Replacements in a minibinder against a 2'-5' RNA ligase

The starting design was a helical minibinder of 74 residues, modelled with its third helix lying against a 2'-5' RNA ligase from Bacteroidota.

Target sequence: MQQTRQQLTLFITHQTEVIEQVRAQFNPIQHSLIPAHVTLCREDEIEQLDQVFANIKNIKLNSQIQMTFGAVEQFENGKGVYMPAKAGNDSFQQLRKLILKGINDSPRALLPHITLMHPRNSTCTIEIFEQIKSYPLPTVLSFYKISLITQINGGKWEIIREFDFVVSKKE

Starting design: MLTPAEREYLRRKARKYGIDRYLRPLYERGASEEEILEEAIAEMEDPAADGDKEALAFLRFLEAALERIRRERQ

The predicted pose of the binder on its target:
């Protein structure tokens, strides 16, 4: 049976080099399927896709979203590794609320993060975790677009649609 | 083996987090409860990492149930 997943995500487009180096080295399977990103809305949150698109079109995307990330952490079962966003990510939280308006006006709490090793297809050892901690990972990242992505049967994630933030630059 | 109460909790939380769509093919082909729990754990890692305390509680339930079932099969 075909399994199809759809999510809204924020891809990293700048300062990607060290993050992708870590992902390629320690989780090459996931690295081959999707670039580094922050999940904005999961499958269960966006089942009403027409309303989601309507909400996004009504949002004034006036500037990029900036987030600060803390030290790498392991997922609960110890298999994977992620960079957690620090508190004070108000524009991310507001973006989620606006996207889900009228669908779920009280969405579940979400701590945004960037996955370096996914627990589904990697295993983090103590030695690997110490190596990852030694990489000069960026701590402040900016996100310039919202991407609707799809995956079929665990394959490569494909971008179906994107919504760009308006960036006012005089160059 | 999962108890009836555990199966109901699994069904309810799996539906809440939308992972029931990934478990259904396993149920349809007669997969063991061990296989079902392994898939559910994999699906719940990211929601639990998102700071959702209910998701974390569900993940902990899944892990404990899997450990118990593995011990019972030895």

Binder D46 and D50, on that helix, both formed salt bridges with target R42. Helix 2 rested against the target's N-terminal residues, and helix 4 against target E76. All structures and effects described here are model predictions, and none was tested experimentally. Each step was made on the baseline, meaning the best design up to that point.

The first step combined K16->S, Y22->M, E28->K and A49->Q. K16 had grazed target D44, and E28 had no lasting contact. Y22 had touched target Q3, R5 and E43, and A49 target F75 and Y82. Given these replacements, the model expected greatly diminished binding. It found no reliable pose, and no single replacement could be blamed.

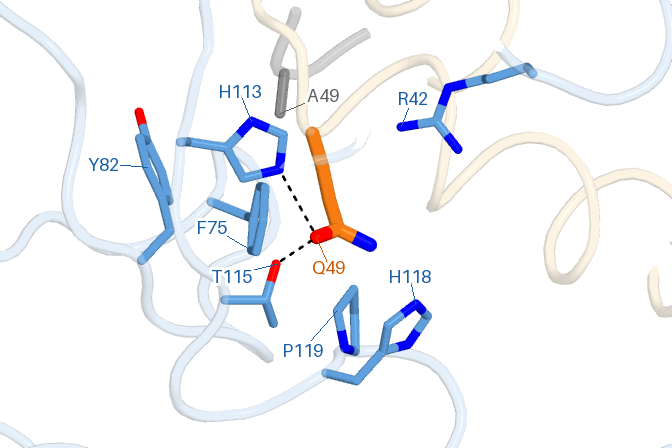
A49->Q near target F75, Y82 and H113, with the old side chain gray, the new one orange and target residues blue. Dashes in these pictures mark polar contacts in a single prediction; the text counts only contacts that most of the models share.

Next, D52->F replaced a loop aspartate that lightly brushed target R108 and A109. Predicted binding strength was lower than for the baseline. The complex was poorly defined, though an acid may simply suit the neighbourhood of an arginine better than a phenyl ring does.

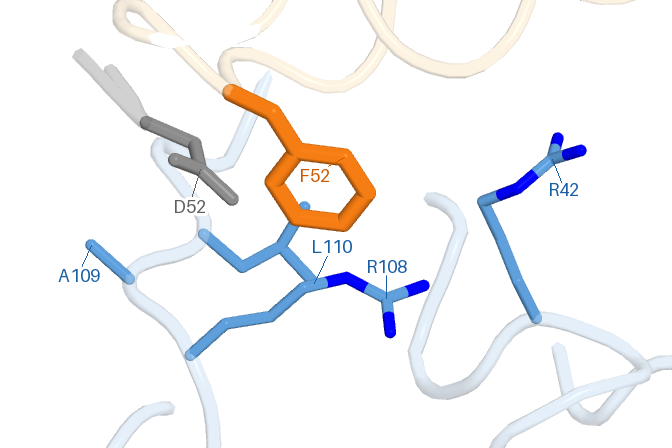
D52->F near target R108 and A109.

Y22->K removed the ring that lay against target Q3 and R5 and hydrogen bonded to target E43. Modelled engagement waned sharply. No convincing pose emerged, perhaps because lysine gave up aromatic packing and brought a positive charge near target R5.

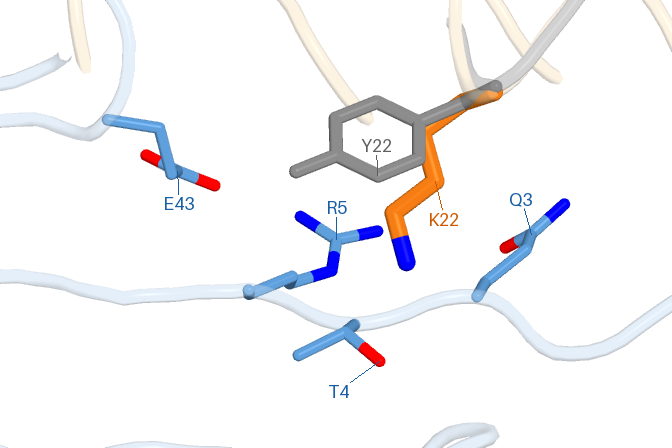
Y22->K, laid onto the earlier pose, beside target Q3, R5 and E43.

E45->R reversed the charge of a helix 3 residue that hydrogen bonded to target N77 and rested on target P119. The model expected much weaker binding. It could not place the binder with confidence, and arginine may have been too long or wrongly charged for this site.

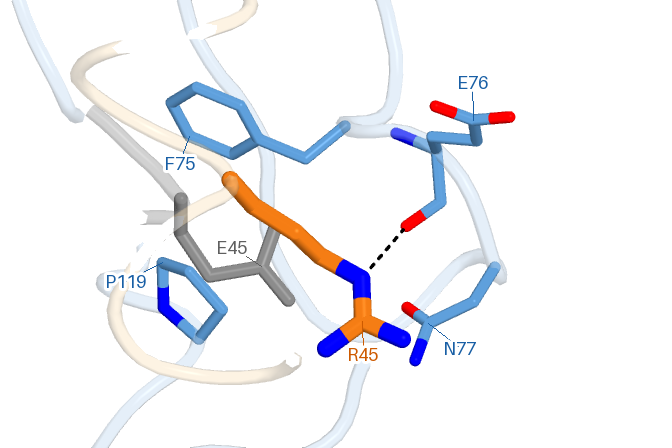
E45->R near target N77 and P119.

E43->D shortened the binder's helix 3 glutamate that paired with target R5. Predicted binding was far stronger, and this became the baseline. The pose shifted, with D43 packing against target R120 in a salt bridge. Binder K16 paired with target D44 and the G18 backbone bonded to target R5, while links to target R108, E47 and H118 were lost. The shorter acid apparently favored a different seating of the whole binder.

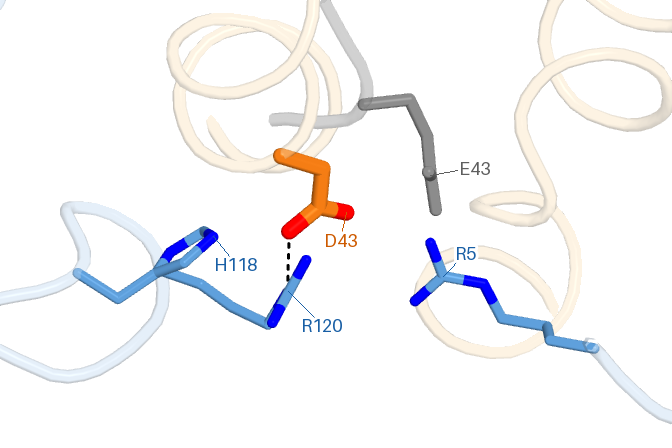
Binder E43->D with target R5 and R120.

D46->E lengthened the acid that now paired with target R42 and hydrogen bonded to target H113 and T115. Computed engagement fell steeply. E46 kept target R42 and T115 and leaned on target F75 and H118, but lost the bond to target H113. Binder K16 also lost its salt bridge, and binder R24 its bond to target M1. The extra methylene probably fitted poorly among these neighbours.

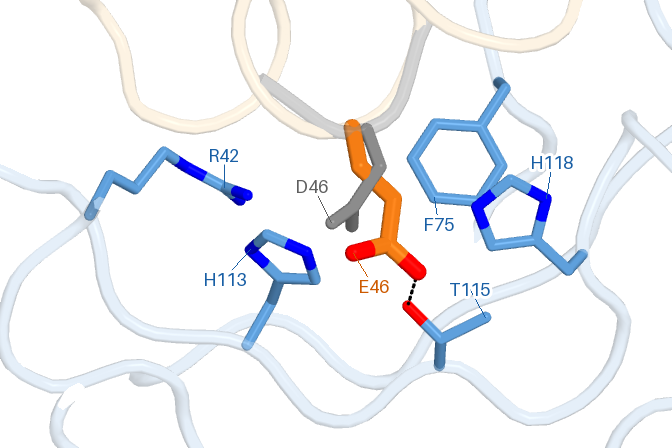
D46->E among target R42, H113 and T115.

A49->I enlarged a helix 3 side chain resting on target F75. With this replacement, the model expected diminished binding. I49 also reached target H118 and P119, but the binder moved, trading the contacts of K16 and G18 for new ones with target Q3 and R120. In this setting the bulk seemed to cost the better seating.

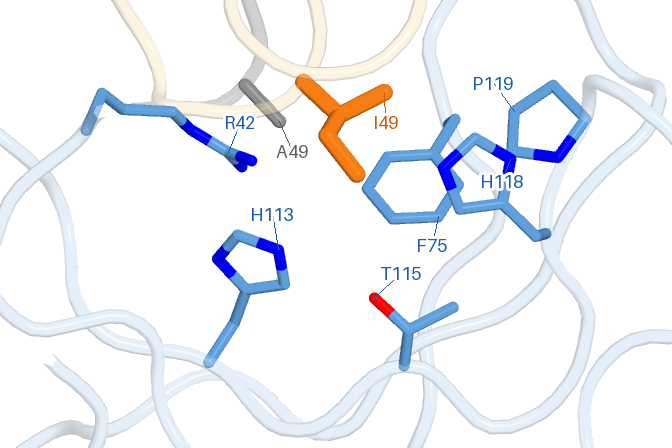
A49->I near target F75, H118 and P119.

D46->Y put an aromatic ring in place of the acid held by target R42, H113 and T115. Predicted binding strength was far below the baseline's. There was no dependable pose, and tyrosine presumably could not reproduce the carboxylate's polar network.

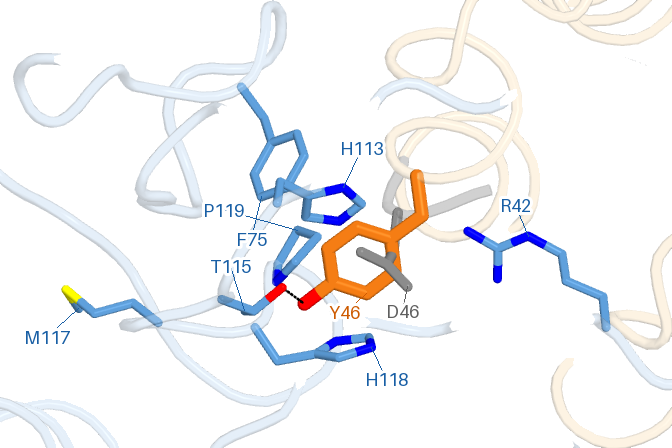
D46->Y among target R42, H113 and T115.

E45->M replaced a glutamate that packed against target F75, N77 and P119 and bonded to both the backbone and side chain of that asparagine. Modelled engagement dropped markedly. Methionine kept the packing without the hydrogen bonds, and binder R24 and E63 lost bonds too, suggesting that packing alone was insufficient here.

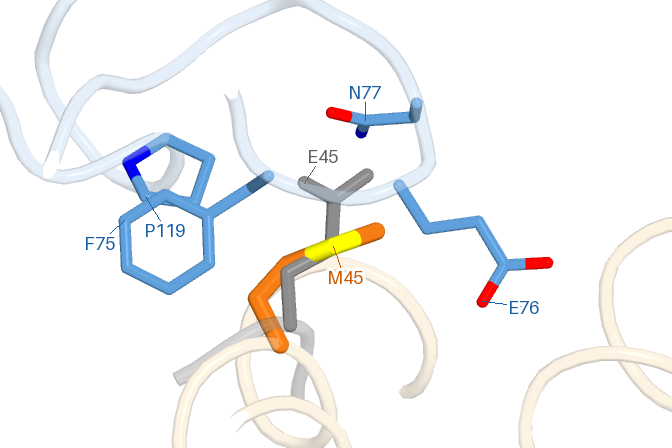
E45->M against target F75, N77 and P119.

G18->F, R21->F, D46->E and D50->Q came together. The G18 backbone had bonded to target R5, and R21 had lain along target Q3, T4 and R5. Both acids had paired with target R42, with D50 also holding target L110 and L111. The model expected improved binding, and all four were carried forward.

F18, in a loop, covered target Q3, R5 and E43, and F21, on helix 2, met target Q3, N153 and G154. E46 bonded to target H113 and T115, while Q50 kept the backbone bond to target L111 and added one to target H113. Both salt bridges to target R42 disappeared. The aromatic packing may have compensated, but the credit could not be divided. Notably, D46->E had been costly alone.

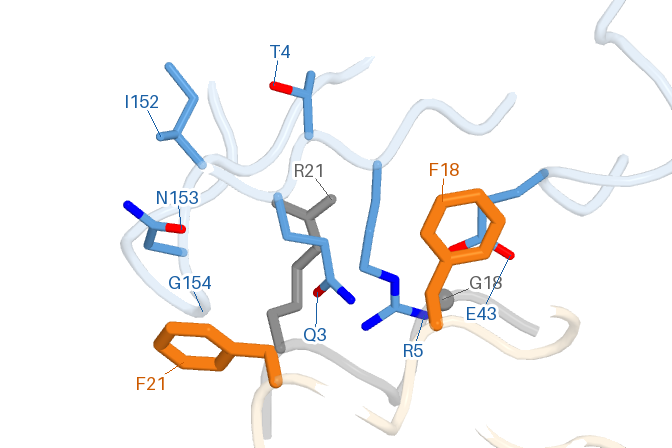
G18->F and R21->F near target Q3, R5, N153 and G154.

The following step joined D20->G, E45->L, A49->E and E63->D. D20 had bonded to target Q3, E45 and E63 had bonded to target N77, and A49 had touched target F75. Predicted binding was about level with the baseline, which was retained. Those hydrogen bonds vanished, but L45 kept the packing, E49 reached target Y82 and bonded to target H113, and Q50 bonded to target R42. Gains plausibly offset losses.

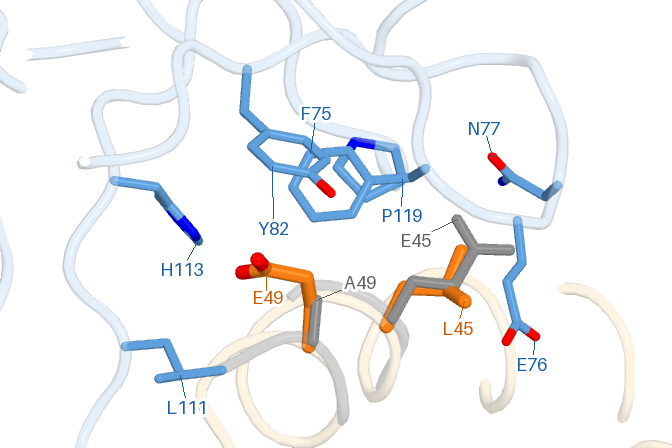
E45->L and A49->E near target N77, Y82 and H113.

Then came E45->D, E46->A, G51->E and E63->R. E45 and E63 had held target N77, E46 had held target H113 and T115, and G51 had skimmed target A109 and L111. Computed engagement weakened greatly. R63 gained a salt bridge to target E76, but A46 touched only target F75, D45 sat near the like charge of target E76, and Q50 lost its backbone bond. Damage to the central hydrogen bonds was a likely cause.

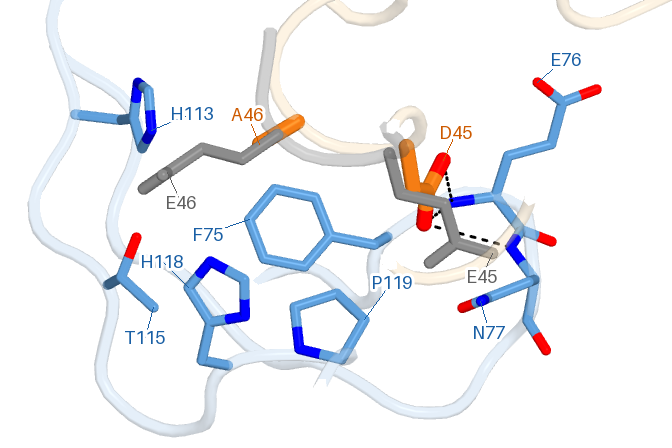
E45->D and E46->A near target E76, N77, H113 and T115.

E45->I put a branched hydrocarbon in place of the glutamate bonded to target N77. The model expected reduced binding. I45 packed against target F75 and P119, but neither it nor E63 bonded to target N77. A new bond from E46 to target H118 apparently did not make up the difference.

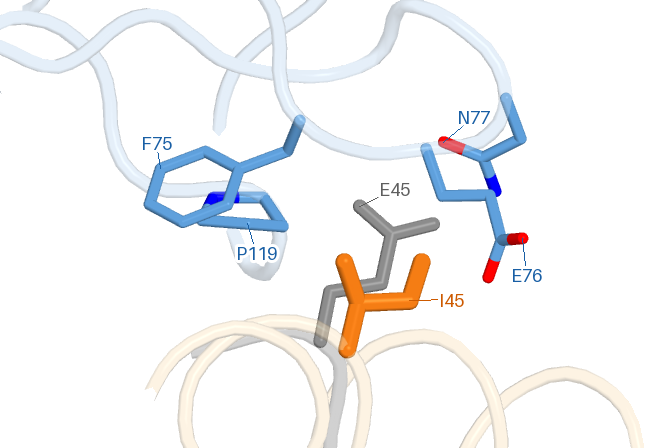
E45->I beside target F75, N77 and P119.

D20->Y, I41->T, E45->R and E63->A were tried jointly. D20 had bonded to target Q3, and E45 and E63 to target N77, which I41 only brushed. Predicted binding strength fell far below the baseline's. No trustworthy pose remained to explain it, although the result echoed that of E45->R alone.

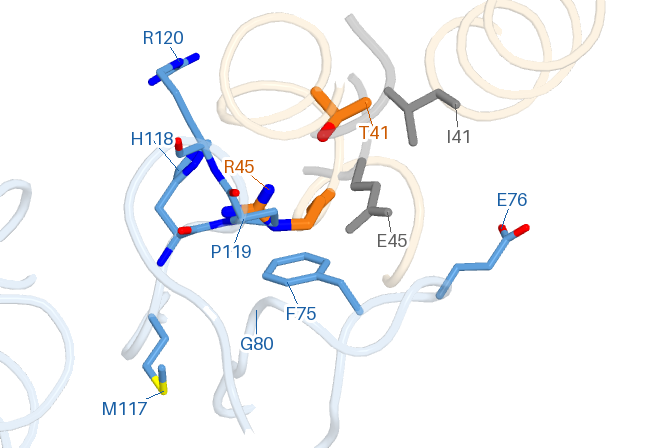
E45->R and I41->T, laid onto the earlier pose, near target F75, E76 and P119.

R60->E reversed the helix 4 charge that paired with target E76. Modelled engagement waned. E60 made no stable contact, and although E46 gained a bond to target H118, the missing salt bridge probably mattered more.

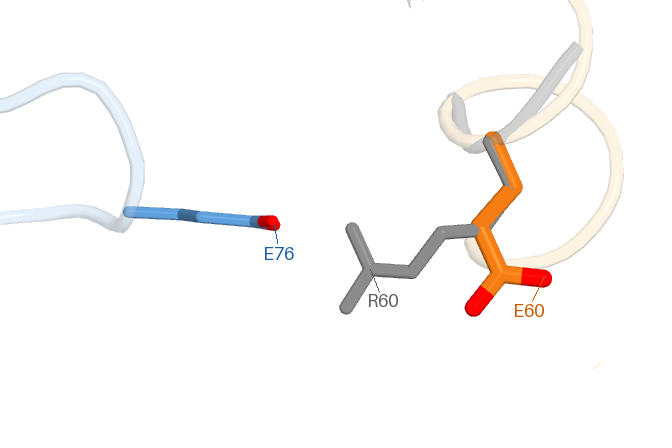
R60->E with target E76.

Another step combined F18->I, E45->L, D52->S and R60->Y. F18 had covered target Q3, R5 and E43, E45 had held target N77, and D52 and R60 had paired with target R108 and E76, respectively. The model expected severely diminished binding. It settled on no clear pose, possibly because several separate anchors changed at once.

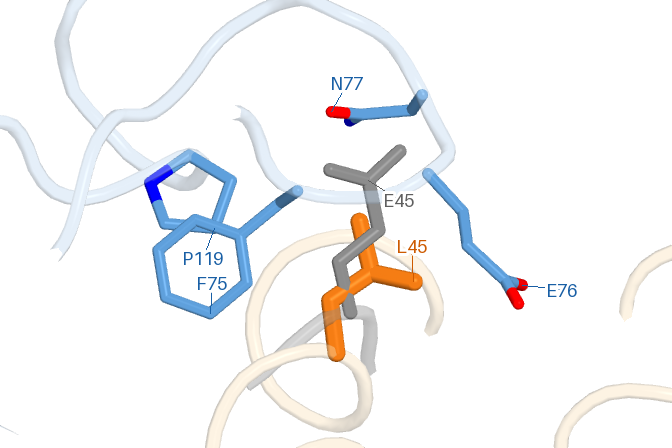
E45->L near target F75, N77 and P119.

D52->S, on its own, removed the acid that paired with target R108 while sitting near the like charge of target D44. Predicted binding was weaker than the baseline's. Serine scarcely reached target R108, suggesting that the salt bridge had been worth more than any repulsion cost.

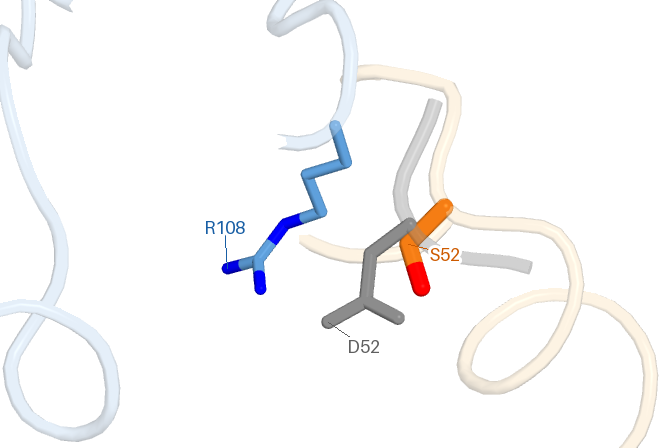
D52->S beside target R108.

A49->I was tried again on the current baseline, where alanine still touched only target F75. Computed engagement intensified, and the replacement was kept. I49 now packed against target F75, Y82 and H113. The F18 backbone gained a bond to target Q3 and Q50 one to target R42, while Y22 left target G154. The intervening replacements had probably let isoleucine settle against these aromatic side chains without displacing the binder.

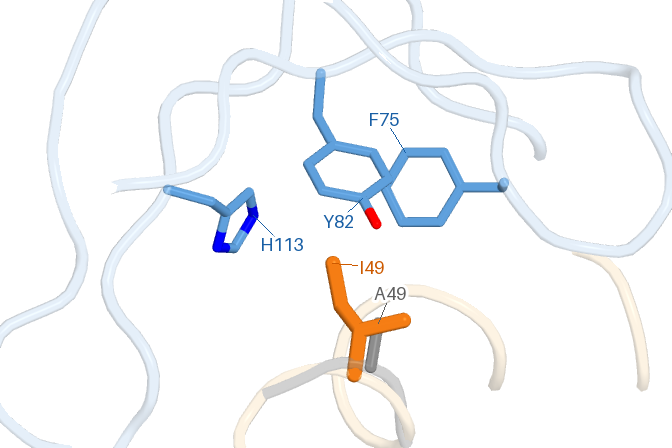
A49->I against target F75, Y82 and H113.

That variant was the best overall, with predicted binding far stronger than at the start. It carried G18->F, R21->F, E43->D, D46->E, A49->I and D50->Q.

Final design: MLTPAEREYLRRKARKYFIDFYLRPLYERGASEEEILEEAIADMEEPAIQGDKEALAFLRFLEAALERIRRERQ

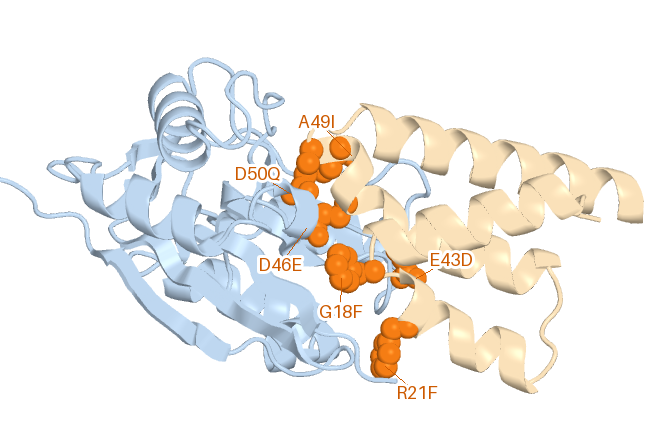
The final complex, with the target pale blue, the binder pale orange and side chains that differ from the start as orange spheres.

For this target, the predictions favored an interface built on helix 3. They preferred a short acid at binder position 43 for target R120, glutamate at 45 for target N77, and hydrogen bonding side chains at 46 and 50 for target H113, T115 and R42. Around that core they favored an acid at 52 facing target R108 and a base at 60 facing target E76. Phenylalanines at 18 and 21 added packing near the target's N-terminus, though they were introduced only as part of a group.

The predictions argued against lysine at 22, tyrosine at 46, arginine at 45 and removal of the flanking salt bridges. A hydrophobic residue at 45 was tolerated only alongside other replacements that brought new contacts. Glutamate at 46 and isoleucine at 49 were each unfavorable in one setting yet present in the best design, so extra length or bulk at those positions had to be judged together with the rest of the interface.